# Side-chain replacements in a minibinder against NusB

The target is the transcription antitermination protein NusB.

Target sequence: MKSARRRSRELATQGLYQWLLSGSPGGEIDAQLRGAQGFDKADHEHLDAILHGVIRDSEALSAAIAPCLDRPIEQLSPVERAVLLVAAFELKNHVDIPYRVVINEAVELAKTFGGADGYKYVNGVLDKLSAQLRVDETQAARKR

Starting binder sequence: LTPAERDRVEARRLYGTLARIFIHAGYLPETVQRLLGGLPARMLARFLEKEAEYYGVSIRDFEQ

Here is the predicted structure of the unmutated complex.
């Protein structure tokens, strides 16, 4: 059974895709998501935190992601950008979620929303990003 | 047609064009429905412009 938090990440990805392409205010995106499939079973607090946190912090999150890419961030598909923004937000702001869980959930989002090989690229980018955003956690993992 | 009926007709047409671009780019139909389903024509029109530019395709080539 899909968890309420996984549903929240999926809805946040949908909302961020809409935001990236439309530039609509977060309130309009909230209204669209309330009618989306699975909304009633999602963790609404987690969804709201990710969606509005990414919109608020998008420039800083994009700046953190960019050095981990093999190309300019503008050359990523909007879906890939949305997935990476969700993960970057959780890595930076939800330290109670282990970095490996954040990466695993982002890989699952990439499988759900992306093309055949998109999840491998997402995994590689987030391995690099987690080494920067979760230094102590990733250093401890290497010694194990 | 009422304004709401016109919006639904236009949204369906725009959805179809966008879906064909996404499928050409390798997305599954269920992914397209999840991203785009239920959106008003205004949003779909803007998305169509941005996605066609991103994938470097002519919108005309994907219209019915």

All structures and effects on binding described here are computed predictions, not measurements.

## The central contacts around target Tyr17 and Phe113

The first candidate combines T31H and L39D. Binder Thr31, in helix 2, hydrogen-bonds to the backbone of target Thr112 and rests against Phe113, while binder Leu39, in the following loop, touches target Gln32. The candidate scores below the starting design, which remains the running best. It cannot be placed reliably on the target, so its contacts are unknown. Histidine may be too bulky beside Phe113, or aspartate too costly to strip of water, but the two effects cannot be separated.

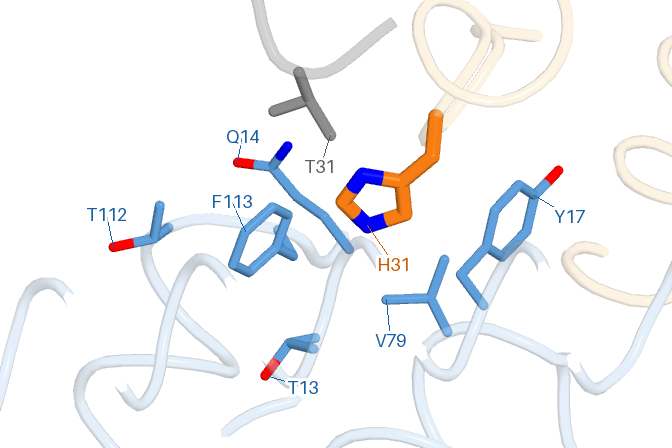
T31H is laid onto the earlier design's pose, with the old side chain gray, the new one orange, and target residues including Thr112 and Phe113 blue. Each close-up shows one of several predicted models, with close polar atoms joined by dashes; some don't hold up in repeat predictions, and the text doesn't count them.

The replacement F47L alters a helix 3 residue whose ring lies against target Tyr17, Gln18, Leu21 and Ser22. Predicted binding is essentially unchanged, and the starting design is kept. Leucine holds on to Leu21 and Ser22 but does not reach Tyr17 or Gln18. Elsewhere, the backbone of binder Leu35 gains a hydrogen bond to target Gln18, binder Met43 meets target Glu28, and binder Tyr54 loses its bond to the backbone of target Gln75. These gains and losses may roughly cancel.

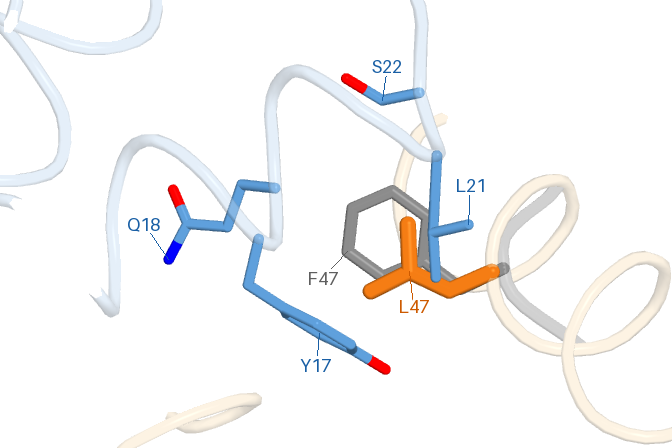
F47L is shown with target Tyr17, Gln18, Leu21 and Ser22.

The next candidate pairs F22W with L35K. Binder Phe22, in helix 1, touches target Tyr17, and binder Leu35, in helix 2, sits among target Tyr17, Val79 and Phe113. The pair ranks lower than the running best and is dropped. No dependable arrangement of the complex emerges. Burying a charged lysine in this hydrophobic patch is a plausible cause, although crowding by the larger tryptophan could also contribute.

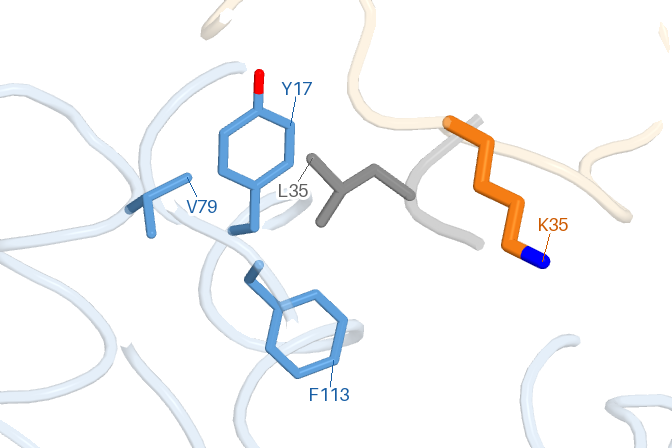
L35K is shown with target Tyr17, Val79 and Phe113.

E51F and Y54Q both alter helix 3. Binder Glu51 hydrogen-bonds to target Tyr17 and lies against both it and Leu21. Binder Tyr54 covers the target stretch from Gln75 to Pro78, bonding to the backbone at Gln75 and Ser77. Predicted affinity is lower, so neither replacement is retained. The binder's position is again too uncertain to assign contacts. The cost may come from losing the glutamate's hydrogen bond, the ring against Pro78, or both.

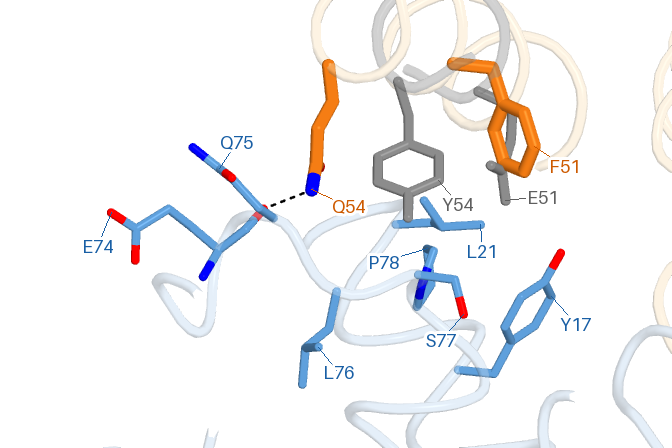
Y54Q and E51F are shown with target Tyr17, Leu21 and Glu74 through Pro78.

With F47I, isoleucine takes the place of the ring that contacts target Tyr17, Gln18, Leu21 and Ser22. This candidate scores far above the starting design and becomes the running best. Ile47 touches Leu21 and Ser22 and, unlike leucine, keeps Tyr17. The backbone of binder Leu35 bonds to target Gln18, and binder Met43 reaches target Ser22. Meanwhile, binder Tyr27 leaves target Val79, and binder Thr31 and Tyr54 lose their bonds to the target backbone at Thr112 and Gln75. The site appears to favor an aliphatic side chain that still reaches Tyr17. The new bond to Gln18 is unlikely to suffice, since it also forms with leucine.

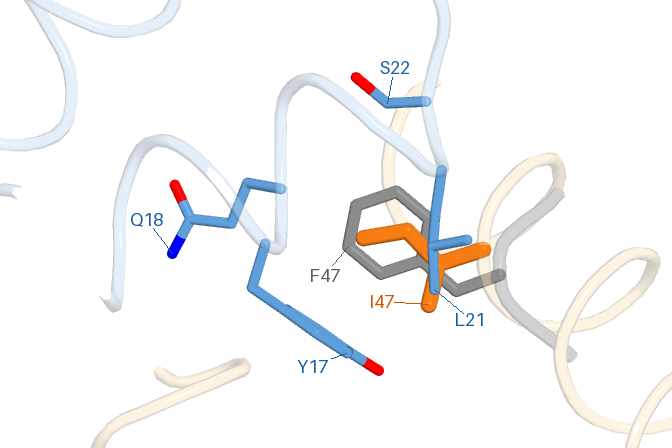
F47I is shown with target Tyr17, Gln18, Leu21 and Ser22.

## The flanking residues near target Pro78, Tyr17 and Val79

T31V and Y54F each remove a hydroxyl while largely preserving shape. In the running best, binder Thr31 touches target Phe113 and binder Tyr54 lies along target Leu76, Ser77 and Pro78, with neither hydrogen-bonded to the target. The pair is predicted to strengthen binding, and both replacements are carried forward. Val31 stays against Phe113, Phe54 extends its contacts to target Gln75, and binder Met43 picks up target Gln32. A hydroxyl without a partner is costly to bury, which may explain the gain, though neither replacement can be credited alone.

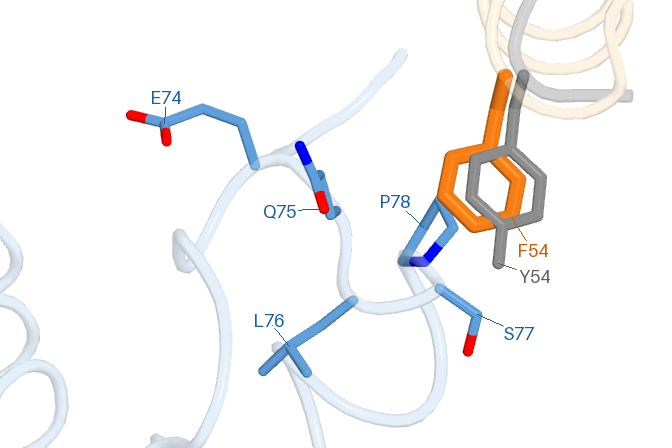
Y54F is shown beside target Glu74 through Pro78.

F22L and L36A shrink binder Phe22 in helix 1 and Leu36 in helix 2, both of which lean on target Tyr17. The candidate ranks higher and becomes the running best. Leu22 only grazes Tyr17 and Ala36 has no persistent target contact, but binder Leu35 gains contact with target Val79. Less bulk around Tyr17 may let Leu35 settle into the hydrophobic patch. Whether this requires both replacements is unresolved.

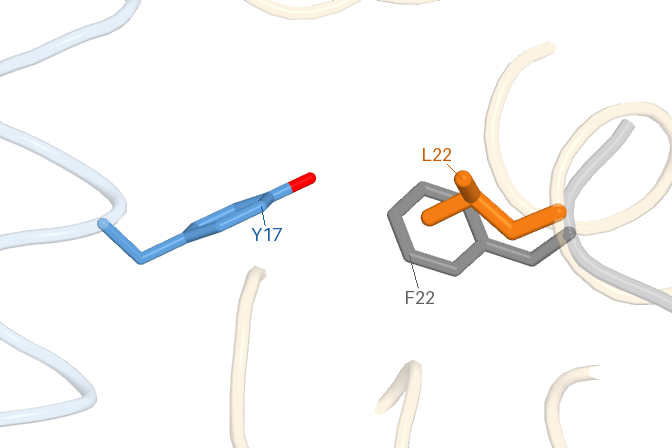
F22L is shown beside target Tyr17.

Y27F and L39F change the binder's loops, where Tyr27 touches target Val79 and Leu39 touches target Gln18 and Gln32. Predicted binding is reduced, and the running best stands. Phe27 contacts target Val79, Phe113 and Gly114, while Phe39 keeps the leucine's partners. The contacts do not explain the decline, and they show that touching more of the target need not raise predicted affinity.

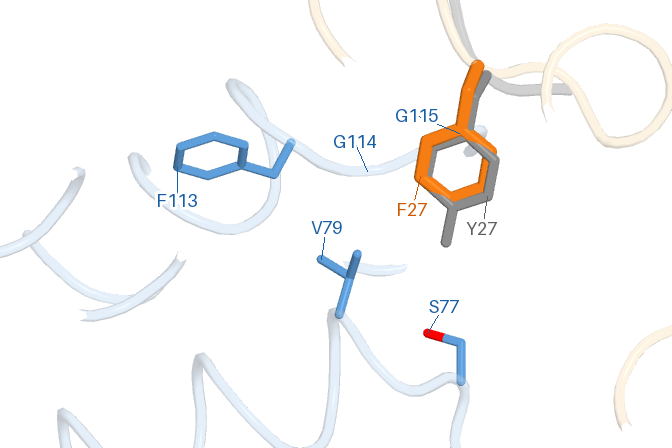
Y27F is shown with target Ser77, Val79, Phe113, Gly114 and Gly115.

## The polar rim and the surface around target Leu21

R34Q is combined with S58E. Binder Arg34, in helix 2, forms a salt bridge with target Glu10 but also lies near the positive charge of target Lys2. It touches target Phe113, and its backbone bonds to target Gln14. Binder Ser58, in a loop, has no lasting contact. The candidate scores level with the running best and is not adopted. Gln34 preserves the backbone bond and the Phe113 contact, and Glu58 remains unengaged. Losing the attraction to Glu10 may be offset by relieving the repulsion from Lys2.

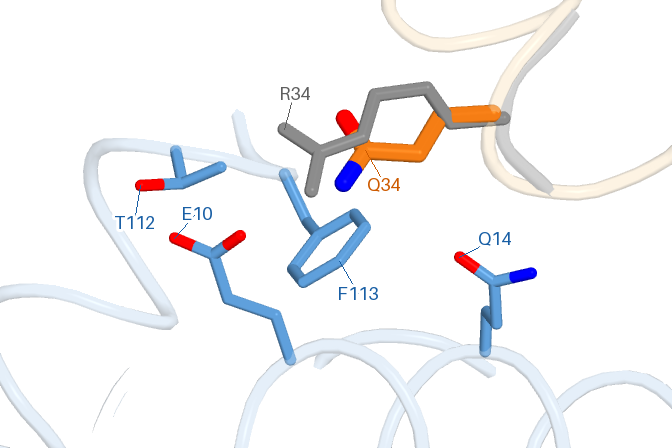
R34Q is shown with target Glu10, Gln14, Thr112 and Phe113.

A25Q lengthens a helix 1 residue that makes no consistent contact with NusB. Predicted affinity is about the same, and alanine stays. Glutamine finds no partner either, presumably because the position lies outside the contact surface.

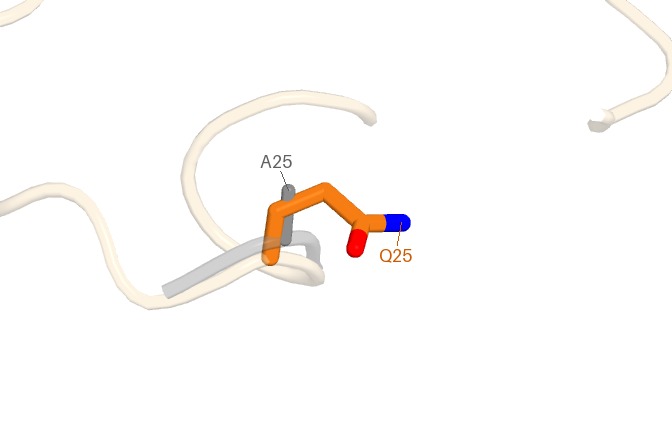
A25Q is shown with no target residue near enough to draw.

Y55E replaces a helix 3 tyrosine that just brushes target Ser77. The candidate ranks alongside the running best, which is kept. Glu55 makes no stable contact, and binder Glu51 loses touch with target Pro78. Neither lost contact seems to contribute much.

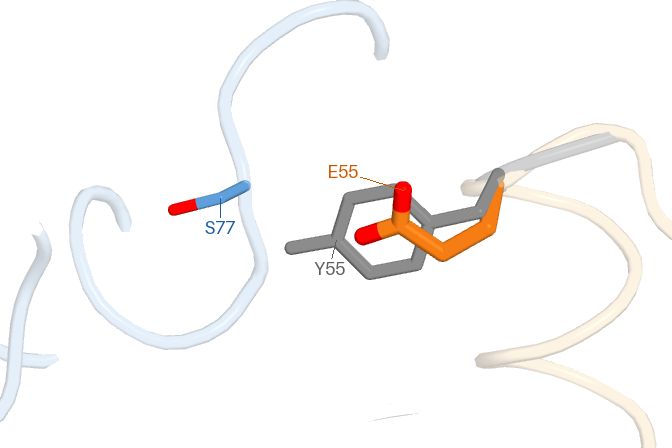
Y55E is shown beside target Ser77.

K50Q removes the charge from a helix 3 residue that lies against target Leu21. Predicted binding is unchanged, so lysine remains. Gln50 touches the same leucine, suggesting that the contact relies on the methylene groups common to both side chains.

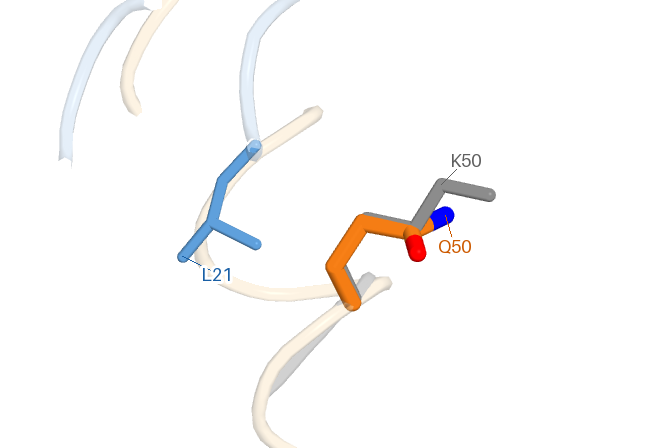
K50Q is shown beside target Leu21.

M43Q puts an amide in place of the helix 3 methionine that touches target Ser22 and Gln32. The candidate scores about the same as the running best and is set aside. Gln43 keeps Ser22 and hydrogen-bonds to target Ser24, Glu28 and Gln32. Binder Arg34 also gains a bond to target Gln14, while binder Leu39 loses Gln32. The new hydrogen bonds probably do little more than replace those that these polar groups would make with water.

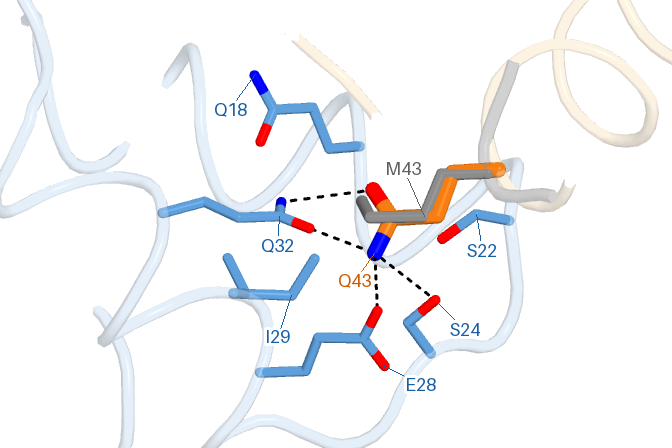
M43Q is shown with target residues including Ser22, Ser24, Glu28 and Gln32.

A25E and K50E add negative charge at binder Ala25, which has no regular partner, and binder Lys50, which meets target Leu21. There is no appreciable change in predicted affinity, and neither is kept. Glu25 skims target Gly115, and Glu50 still touches Leu21. Target Ser22 loses both its backbone bond with binder Arg46 and its contact with binder Ile47. Together with K50Q, this suggests that charge matters little at binder position 50.

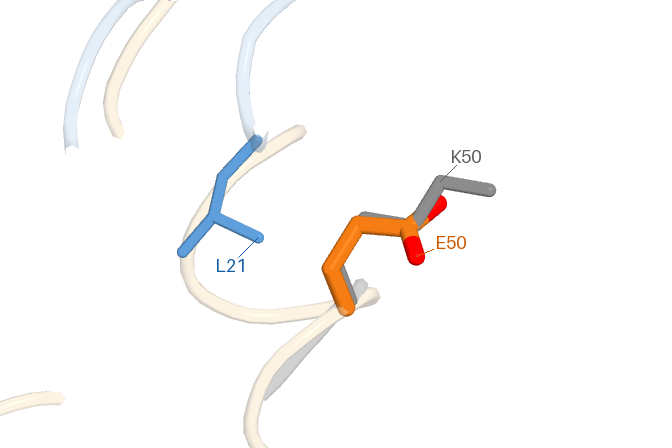
K50E is shown beside target Leu21.

Another candidate joins R34D to I47M. Binder Arg34 pairs with target Glu10 near Lys2, touches Phe113 and bonds through its backbone to Gln14. Binder Ile47 at this stage contacts target Tyr17, Gln18, Leu21 and Ser22. The candidate ranks about equally with the running best and does not displace it. Asp34 retains only the backbone bond, Met47 keeps all the isoleucine's partners, and binder Arg46 loses its bond to the backbone of target Ser22. Unless the replacements offset each other, position 47 seems to need a nonaromatic, hydrophobic reach to Tyr17 more than isoleucine's particular branching.

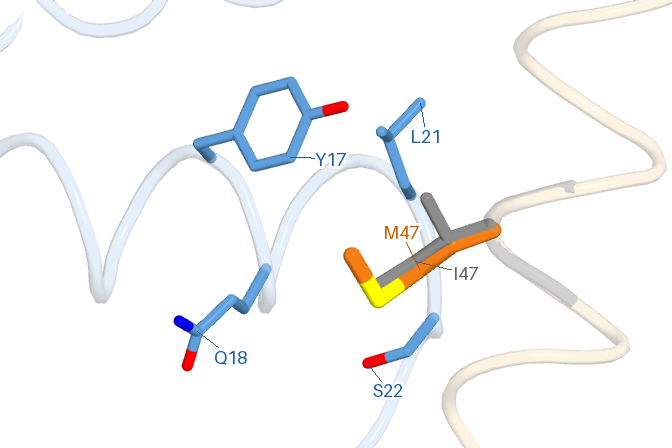
I47M is shown with target Tyr17, Gln18, Leu21 and Ser22.

E53K and F62Y alter binder Glu53 in helix 3 and Phe62 in the terminal loop, neither of which engages the target consistently. Predicted binding holds steady, and the running best is retained. The new side chains likewise lack partners, which probably accounts for the result, although binder Tyr27 gains a contact with target Gly115.

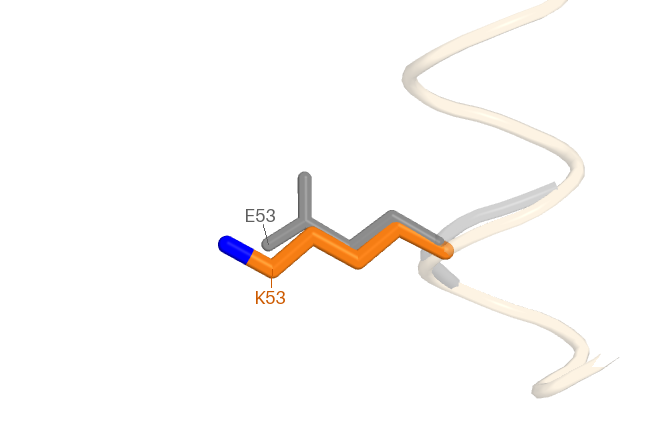
E53K is shown with no target residue close enough to draw.

## The interface as a whole

The best design overall carries F22L, T31V, L36A, F47I and Y54F. It ranks far higher than the starting design, and its interface is predicted with confidence.

Final binder sequence: LTPAERDRVEARRLYGTLARILIHAGYLPEVVQRLAGGLPARMLARILEKEAEFYGVSIRDFEQ

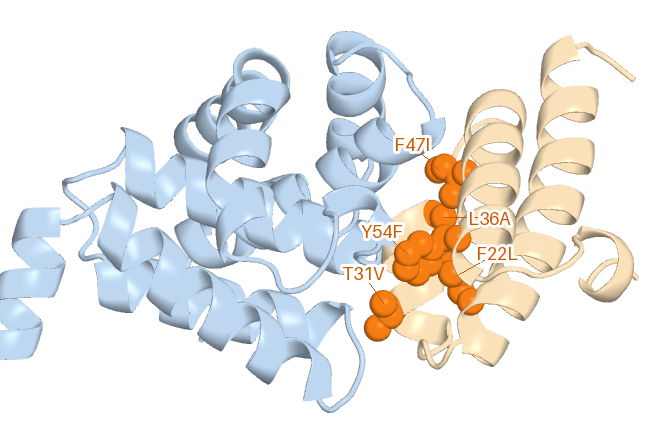
The final complex is shown with the target pale blue, the binder pale orange and the side chains that differ from the start as orange spheres.

The predictions favor a binder that covers target Tyr17, Leu21, Val79 and Phe113 with moderately sized hydrophobic side chains. The clearest evidence is at binder position 47, where isoleucine alone gives a large predicted gain over phenylalanine, leucine gives none, and methionine appears a tolerable substitute for isoleucine. Paired replacements favor valine at 31 against target Phe113, phenylalanine at 54 along target Gln75 to Pro78, and smaller residues at 22 and 36. The modelled interface also retains binder Leu35 in the hydrophobic patch, binder Glu51 as a hydrogen-bond partner for target Tyr17, and Tyr27 and Leu39 in the binder's loops.

The predictions disfavor charge at binder position 35 or 39, added bulk at 22 or 31, phenylalanine at 27, 39 or 51, and glutamine at 54, although each warning comes from a pair in which only one member may be responsible. Binder positions 25, 34, 43, 50, 53, 55, 58 and 62 tolerate the replacements tried, but altered charges and extra hydrogen bonds there bring no predicted advantage.